The target is 2,4-dihydroxyhept-2-ene-1,7-dioic acid aldolase from Alphaproteobacteria.

Target sequence: MPTATASYQTENGRRYLIQLCKHFAHKIDVEYDAEHGGNGRCSFGPAAAKMSADDTGIRFALSAPDEESLDRGKGVIESHLVRFAFREKLERLDWKSAEPA

Starting nanobody, numbered sequentially along the chain: QVQLVESGGGMVQPGGSLRLSCAASGFTFGDYEMSWVRRAPGKGPEWVSYIDSKAYLMIYADSVKGRFTISRDNAKNTLYLQMNSLKPEDTALYYCARESQYEPSIYDYWGQGTQVTVSS

The two are predicted to dock like this:
């Protein structure tokens, strides 16, 4: 099963986790720490995302049944985080694969 | 000036199909998530389908899963909704709605809607 991880160093990690999860919560099944922003999980189509955050950053772990689904999930997470973190000029995430295709 | 113009509605028998289009102008269409929202007679707005700005993710209300397909063509600034196996319950005014980039479930612009009527 293809997997990938990424992290972003920022003091706003908890806020971004909440913002991302809240963005999708009315449309898909999302479980997250709405009060503190420490943890979250949701599905982006066939891709499953787990998130964690603290005052040093936000981290993502993504898994999917195939590489195309994994890449689409990366795209969803990255495009939203780049938008949320525009004041910090984030342009992309550096995804690291644990199981290459 | 942001404009969203829906088209493709009409009258169709149960089991029929329609394809809705939404022409967008006045903004960078490819940067925005979009939704279709409908209002049936005597009811409030009901979210139908969502597509992210790059078409990586499409989401559907349970009532339309398997029957409706959302798509977009960012080169033509157009959003689409293919509606198959239509039922009388799908009768509604259908709106193309632009999602807020900062607040979930907030639509900052929508069109005037296109009427879909499903009856025998």
């Amino acid at each position: 099963m293809p997997t990938a991880t990424a992290s972003y160093q920022t003091e706003n990690g908890r806020r971004y986790l909440i913002q991302l999860c809240k963005h999708f919560a009315h449309k898909i099944d999302v479980e997250y720490d709405a009060e503190h922003g420490g943890n979250g999980r949701c599905s982006f189509g066939p891709a499953a995302a787990k998130m964690s955050a603290d005052d040093t950053g936000i981290r993502f772990a993504l898994s999917a049944p195939d590489e195309e689904s994994l890449d689409r999930g990366k795209g969803v997470i990255e495009s939203h985080l780049v938008r949320f973190a525009f004041r910090e000029k984030l342009e992309r995430l550096d995804w690291k694969s644990a199981e290459p295709a | 000036q942001v404009q969203l113009v829906e088209s493709g509605g009409g009258m169709v028998q149960p089991g029929g199909s329609l394809r809705l289009s939404c022409a967008a102008s006045g903004f960078t269409f490819g940067d925005y998530e979009m939704s279709w929202v409908r209002r049936a007679p005597g009811k409030g707005p009901e979210w139908v389908s969502y597509i992210d700005s790059k078409a990586y993710l499409m989401i559907y209300a349970d009532s339309v899963k398997g029957r409706f397909t959302i798509s977009r063509d960012n080169a033509k600034n157009t959003l689409y909704l293919q509606m198959n196996s239509l039922k009388p319950e799908d009768t509604a005014l259908y709106y193309c709605a632009r999602e807020s980039q900062y607040e979930p479930s907030i639509y900052d612009y929508w069109g005037q809607g296109t009427q879909v009527t499903v009856s025998s």

All structures and binding changes described here are predictions, not measurements.

With Y56W+E99Y, the first step, the predicted association of the binder with the target seems to improve. In CDR2, Y56 rests against target R72 and G75, and the larger tryptophan also reaches V76. In CDR3, position 99 trades a salt bridge with target K27 for aromatic packing against H23 and K27. Binder Q101 and S105 gain hydrogen bonds and P104 reaches target Q19, though S105 leaves target H26. Broader packing may outweigh the lost charge pair. Both mutations enter the parent sequence, the best design so far, on which each step builds.

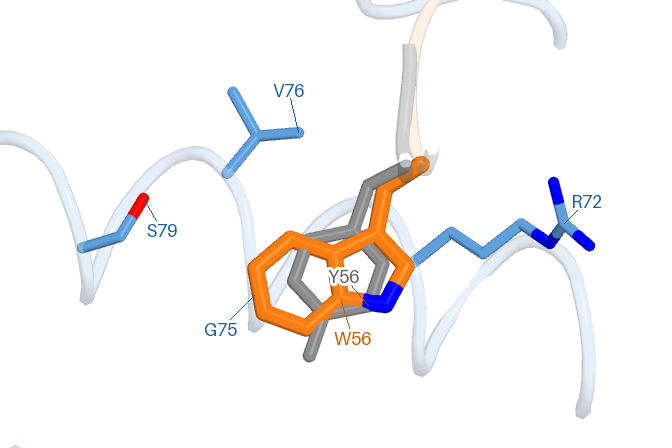
Y56W beside target R72, G75, V76 and S79, with the old side chain gray, the new one orange and target residues blue. Dashes in these pictures mark polar contacts in a single prediction; only those that persist from model to model count as bonds in the text.

Predicted affinity class for I59L+S105G: severely compromised. Leucine touches target K27 and I28 just as isoleucine does. Binder S105 hydrogen-bonds to the target backbone at K22 and H23, whereas glycine only grazes H23. Binder Q101 also loses a hydrogen bond to target R83, and binder Y102 leaves target F86. CDR3 seems to loosen, but either mutation could be responsible.

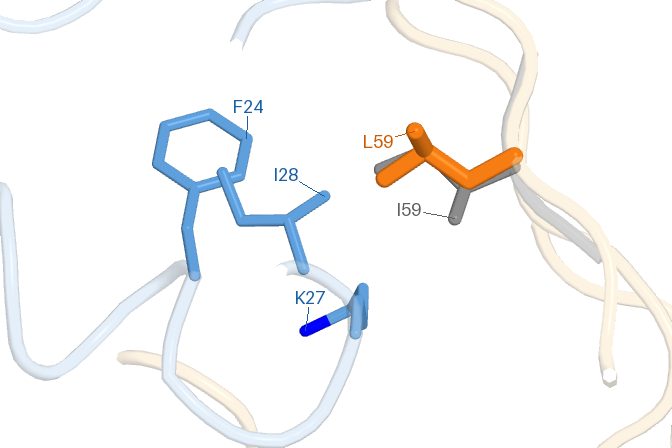
I59L beside target F24, K27 and I28.

With S53T+S105G in place, the modelled binder appears to fall far short of the parent sequence. Binder S53 has no stable contact to lose, while glycine removes the hydroxyl that bonds to the target backbone. No reliable bound structure emerges, so contacts cannot explain the drop.

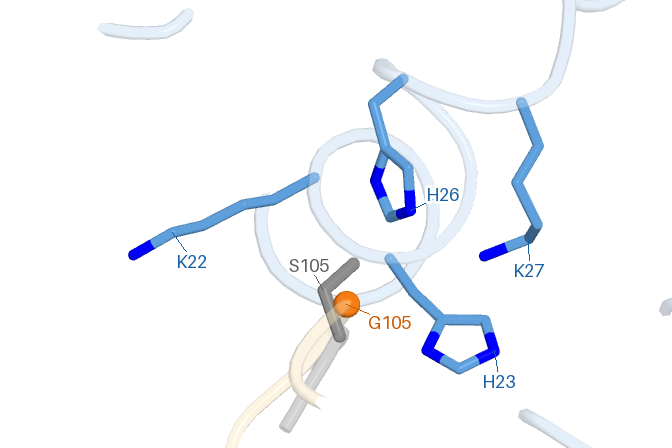
S105G beside target K22, H23, H26 and K27.

What Y50R+Y102R does, basically, is sharply reduce predicted binding. In the parent sequence, Y50 lies against target F24 and K27, and Y102 against target R83 and F86. The variant cannot be placed with confidence. Plausibly, it suffers from exchanging two aromatic rings for positive charges beside target residues that are already positive.

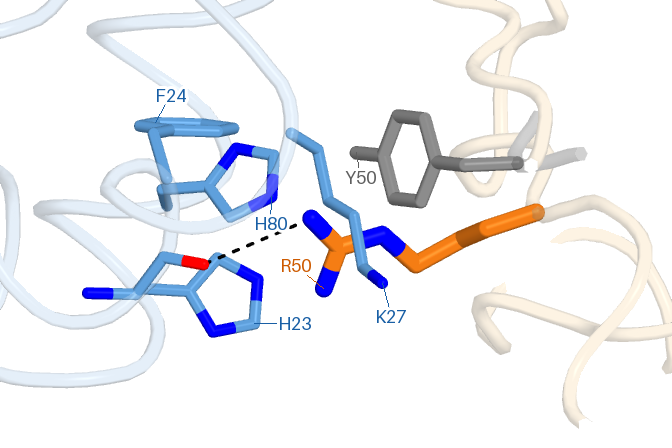
Y50R beside target H23, F24, K27 and H80.

With W56N+I59T, the computed association seems to deteriorate greatly. Binder W56 covers target R72, G75 and V76, and binder I59 meets target K27 and I28. The new arrangement is uncertain, but both replacements are smaller and more polar, and probably bury less of these surfaces.

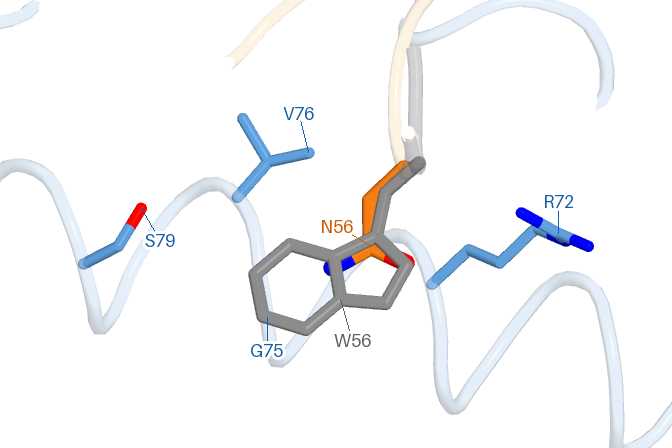
W56N beside target R72, G75, V76 and S79.

Expected affinity class for W56E+Q101D: heavily compromised. Acids near target R72 and R83 might look attractive, yet no dependable complex results. Binder W56 packs against the first arginine, and Q101 both packs against and hydrogen-bonds to the second. An arginine offers a long surface as well as a charge, and these smaller side chains may cover it poorly.

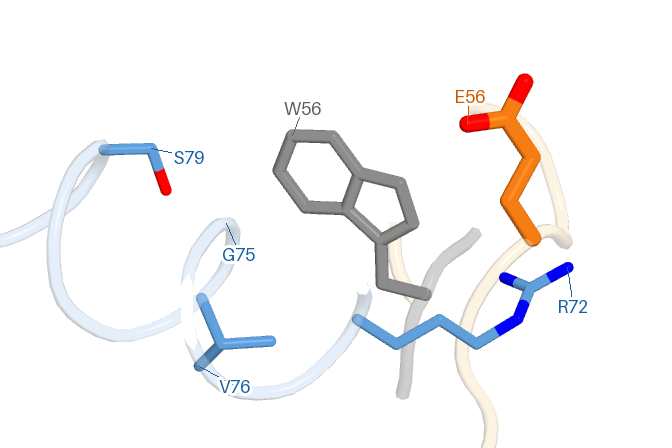
W56E beside target R72, G75, V76 and S79.

With I59D+S105T in place, the binder is predicted to underperform the parent sequence by a wide margin. Aspartate puts a charge where isoleucine meets target K27 and the nonpolar I28. Threonine keeps a hydroxyl but adds a methyl group close to the target backbone. Either could disturb the fit, though there is no trustworthy pose to show how.

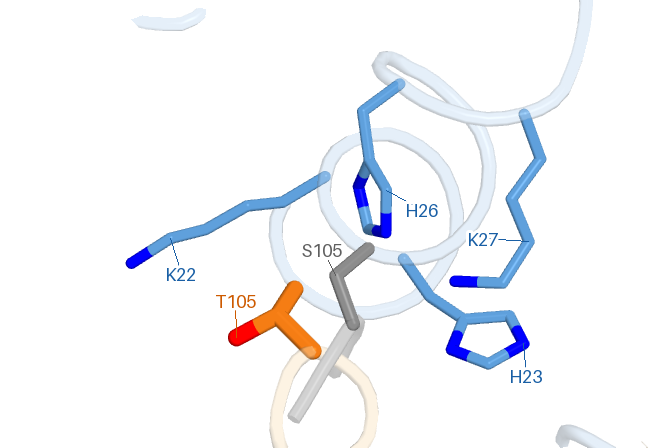
S105T beside target K22, H23, H26 and K27.

What Y99E+Q101R does is reduce predicted binding. Position 99 regains its salt bridge with target K27 but gives up ring packing on H23 and K27. Binder R101 keeps the backbone hydrogen bond and packing with target R83, but loses the side-chain hydrogen bond and brings two positive charges together. Binder E33, A55 and P104 each shed a contact too. Repulsion and lost packing may both contribute.

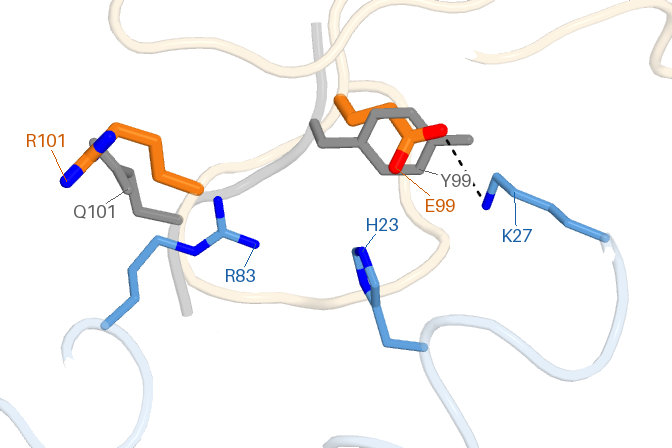
Y99E+Q101R beside target H23, K27 and R83.

With Y50W+L57K, the modelled association seems to deteriorate badly. Binder L57 occupies a hydrophobic patch formed by target F24, F44 and V76, where burying a lysine's charge should be costly. Tryptophan may also crowd the space Y50 fills against target F24 and K27. Both ideas remain inferences, since the variant finds no convincing placement.

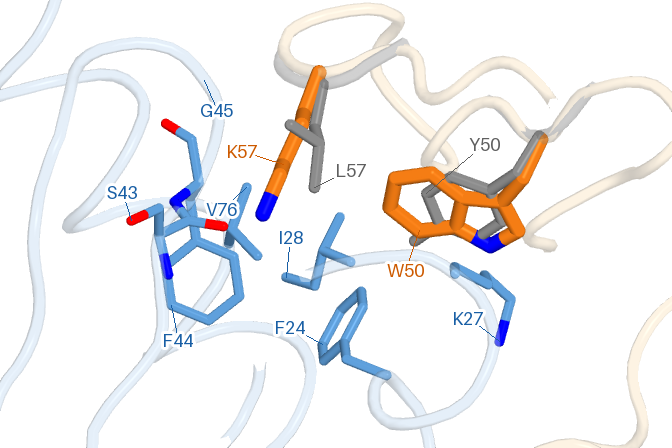
Y50W+L57K laid onto the parent's pose, with target F24, K27, I28, S43, F44, G45 and V76.

Computed affinity class for W56H+S105L: severely compromised. The binder adopts a different pose, in which its H56 has no lasting contact. Binder L105 lies against target F44, P46 and R72, in place of serine's bonds to K22 and H23. New hydrophobic contacts need not be progress when the original arrangement is lost.

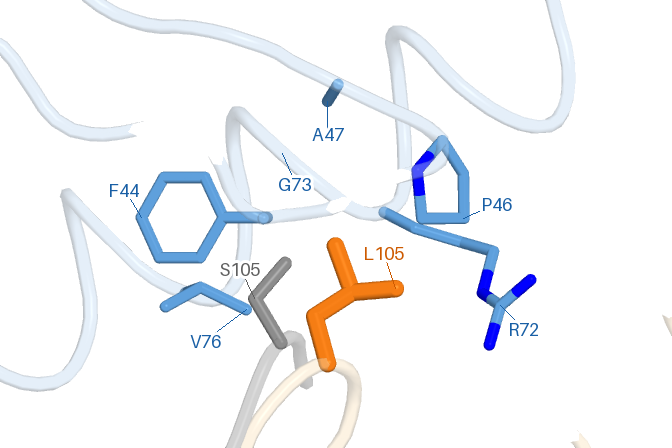
S105L with the old binder laid onto the new pose, beside target F44, P46, A47, R72, G73 and V76.

With E33N+Y50H in place, the binder is expected to trail far behind the parent sequence. In CDR1, E33 hydrogen-bonds to target H23 and H80 and forms a salt bridge with R83, which neutral asparagine cannot do. Histidine offers target F24 and K27 a smaller, more polar ring than tyrosine. Both losses could matter, although the variant's contacts are unresolved.

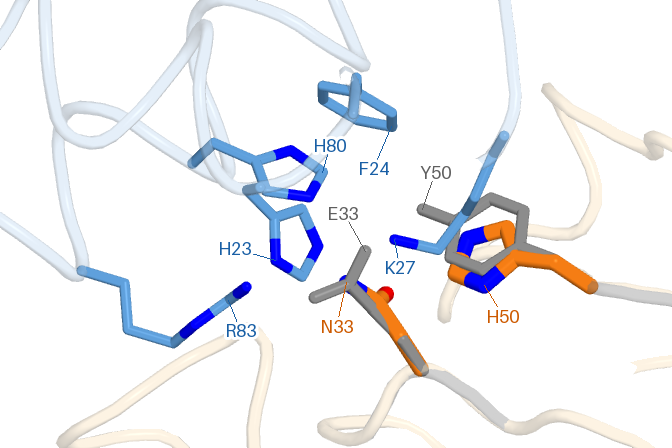
E33N+Y50H laid onto the parent's pose, with target H23, F24, K27, H80 and R83.

What E33D+S105G does, basically, is greatly boost predicted binding. The shorter acid keeps the bonds to target H23, H80 and R83, though it no longer packs against the histidines. Binder G105 retains a backbone hydrogen bond to target H23. Binder S53 now bonds to target R83 and binder P104 reaches target F84, while Q101 loses its backbone bond to R83. The smaller side chains may let the loops settle more snugly. Since S105G also appears in two much poorer variants, its effect cannot be read apart from its partner. Both mutations join the parent sequence.

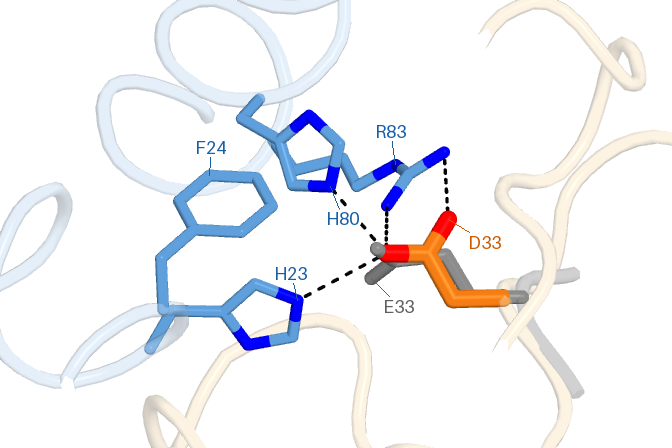
E33D beside target H23, F24, H80 and R83.

With W56Y+Y99E, which reverses the first step, the predicted association seems to deteriorate steeply. Binder Y56 still covers target R72, G75 and V76, and even adds a backbone hydrogen bond to R72. Binder E99 again swaps packing for a salt bridge with target K27, and binder S53, Q101 and P104 each lose a contact. This hints that the ring at 99 matters, although no step changes it alone.

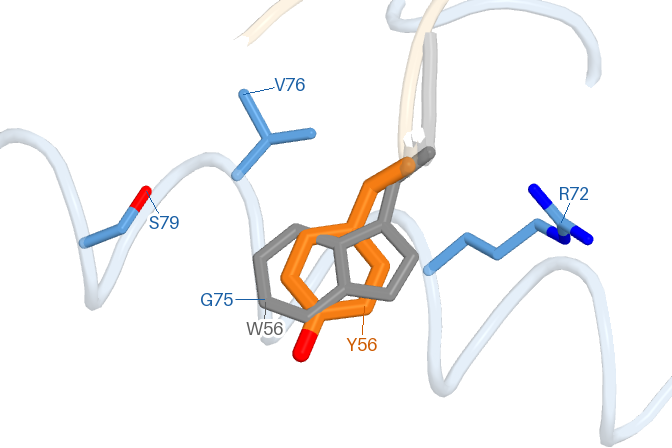
W56Y beside target R72, G75, V76 and S79.

Modelled affinity class for S53W+Y99D: heavily compromised. Bulky tryptophan replaces the serine that now bonds to target R83, and aspartate removes the ring lying against target H23 and K27. Crowding and lost packing are reasonable suspects, but the structure is too uncertain to confirm either.

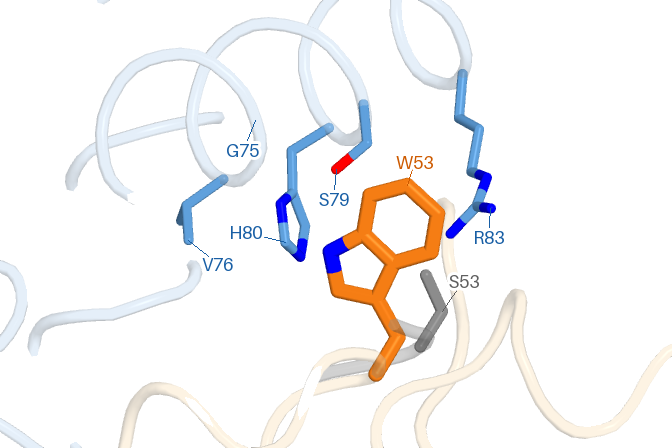
S53W beside target G75, V76, S79, H80 and R83.

With D33F+G105D in place, the computed binder appears to do far worse than the parent sequence. Phenylalanine touches target H23, H80 and R83 but makes none of aspartate's polar bonds. Binder D105 engages target H26 instead of H23. Binder Y50 and D52 gain contacts, yet S53 and Q101 lose their hydrogen bonds to target R83. Extra packing apparently cannot replace this polar network.

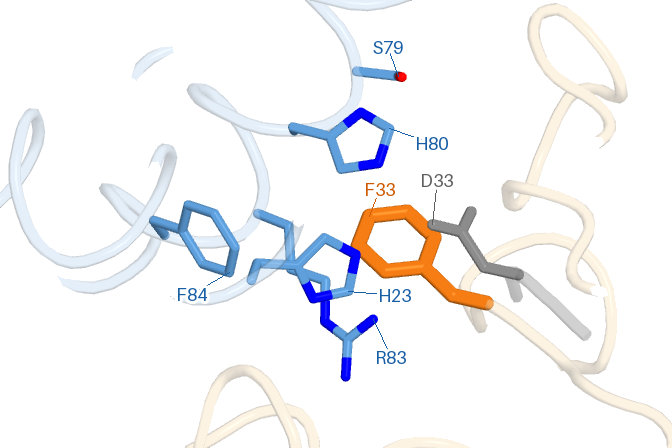
D33F beside target H23, S79, H80, R83 and F84.

What Y50V+S53D does is cut predicted binding drastically. Valine is probably too short to cover target F24 and K27 as tyrosine does. Aspartate at 53 could in principle pair with target R83, as serine's replacement, but binder D33 already does, and the two acids might repel. Without a credible pose the cause stays open, and the parent sequence is kept.

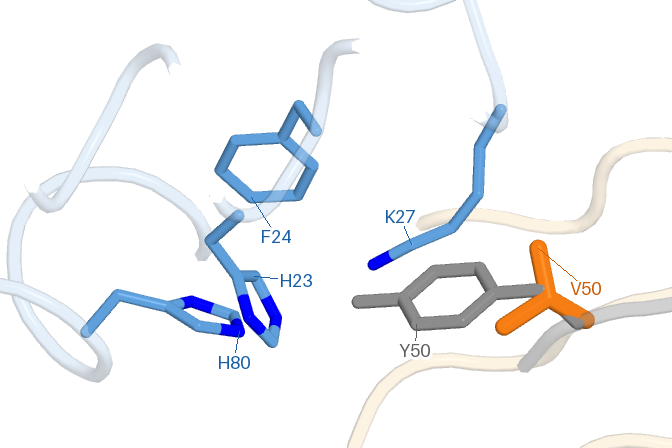
Y50V beside target H23, F24, K27 and H80.

The best design overall carries E33D+Y56W+E99Y+S105G. Its interface is modelled with confidence, and it is predicted to bind far better than the starting nanobody.

Final sequence: QVQLVESGGGMVQPGGSLRLSCAASGFTFGDYDMSWVRRAPGKGPEWVSYIDSKAWLMIYADSVKGRFTISRDNAKNTLYLQMNSLKPEDTALYYCARYSQYEPGIYDYWGQGTQVTVSS

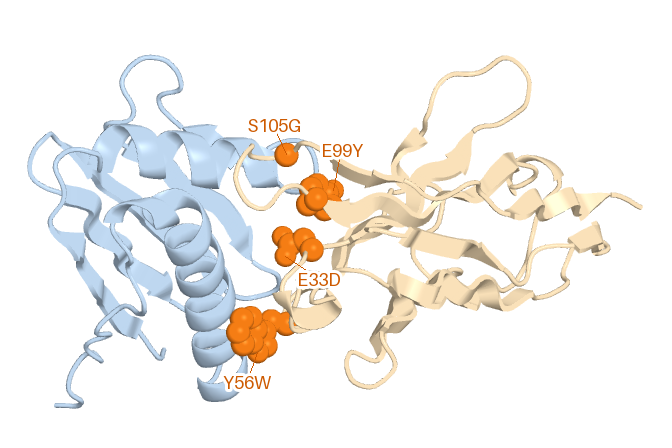
The final complex, with the target pale blue, the binder pale orange and side chains that differ from the start as orange spheres.

The predictions favor a compact polar network surrounded by aromatic and aliphatic packing. At its center is a short acid at binder position 33, bonding to target H23, H80 and R83, with the neutral binder residues S53 and Q101 also holding R83. Around it they favor rings: W56 on target R72, G75 and V76, Y99 on target H23 and K27, Y50 on target F24 and K27, and Y102 on target R83 and F86. Nonpolar L57 fills the target's F24, F44 and V76 patch, I59 covers target K27 and I28, and framework W47 also meets K27. Binder P104 lies against target Q19, K22, H23 and F84, followed by a small residue at 105, with glycine favored in the company of D33.

The predictions disfavor variants that remove the acid at 33, put positive charge beside target R83, bring charged or small polar residues into the packing positions, or add bulk at 53 or 105. Nor do they reward trading a ring for an acid simply because a target lysine or arginine is near. Because every step changes two residues, these preferences are firmer for the combinations than for any single mutation.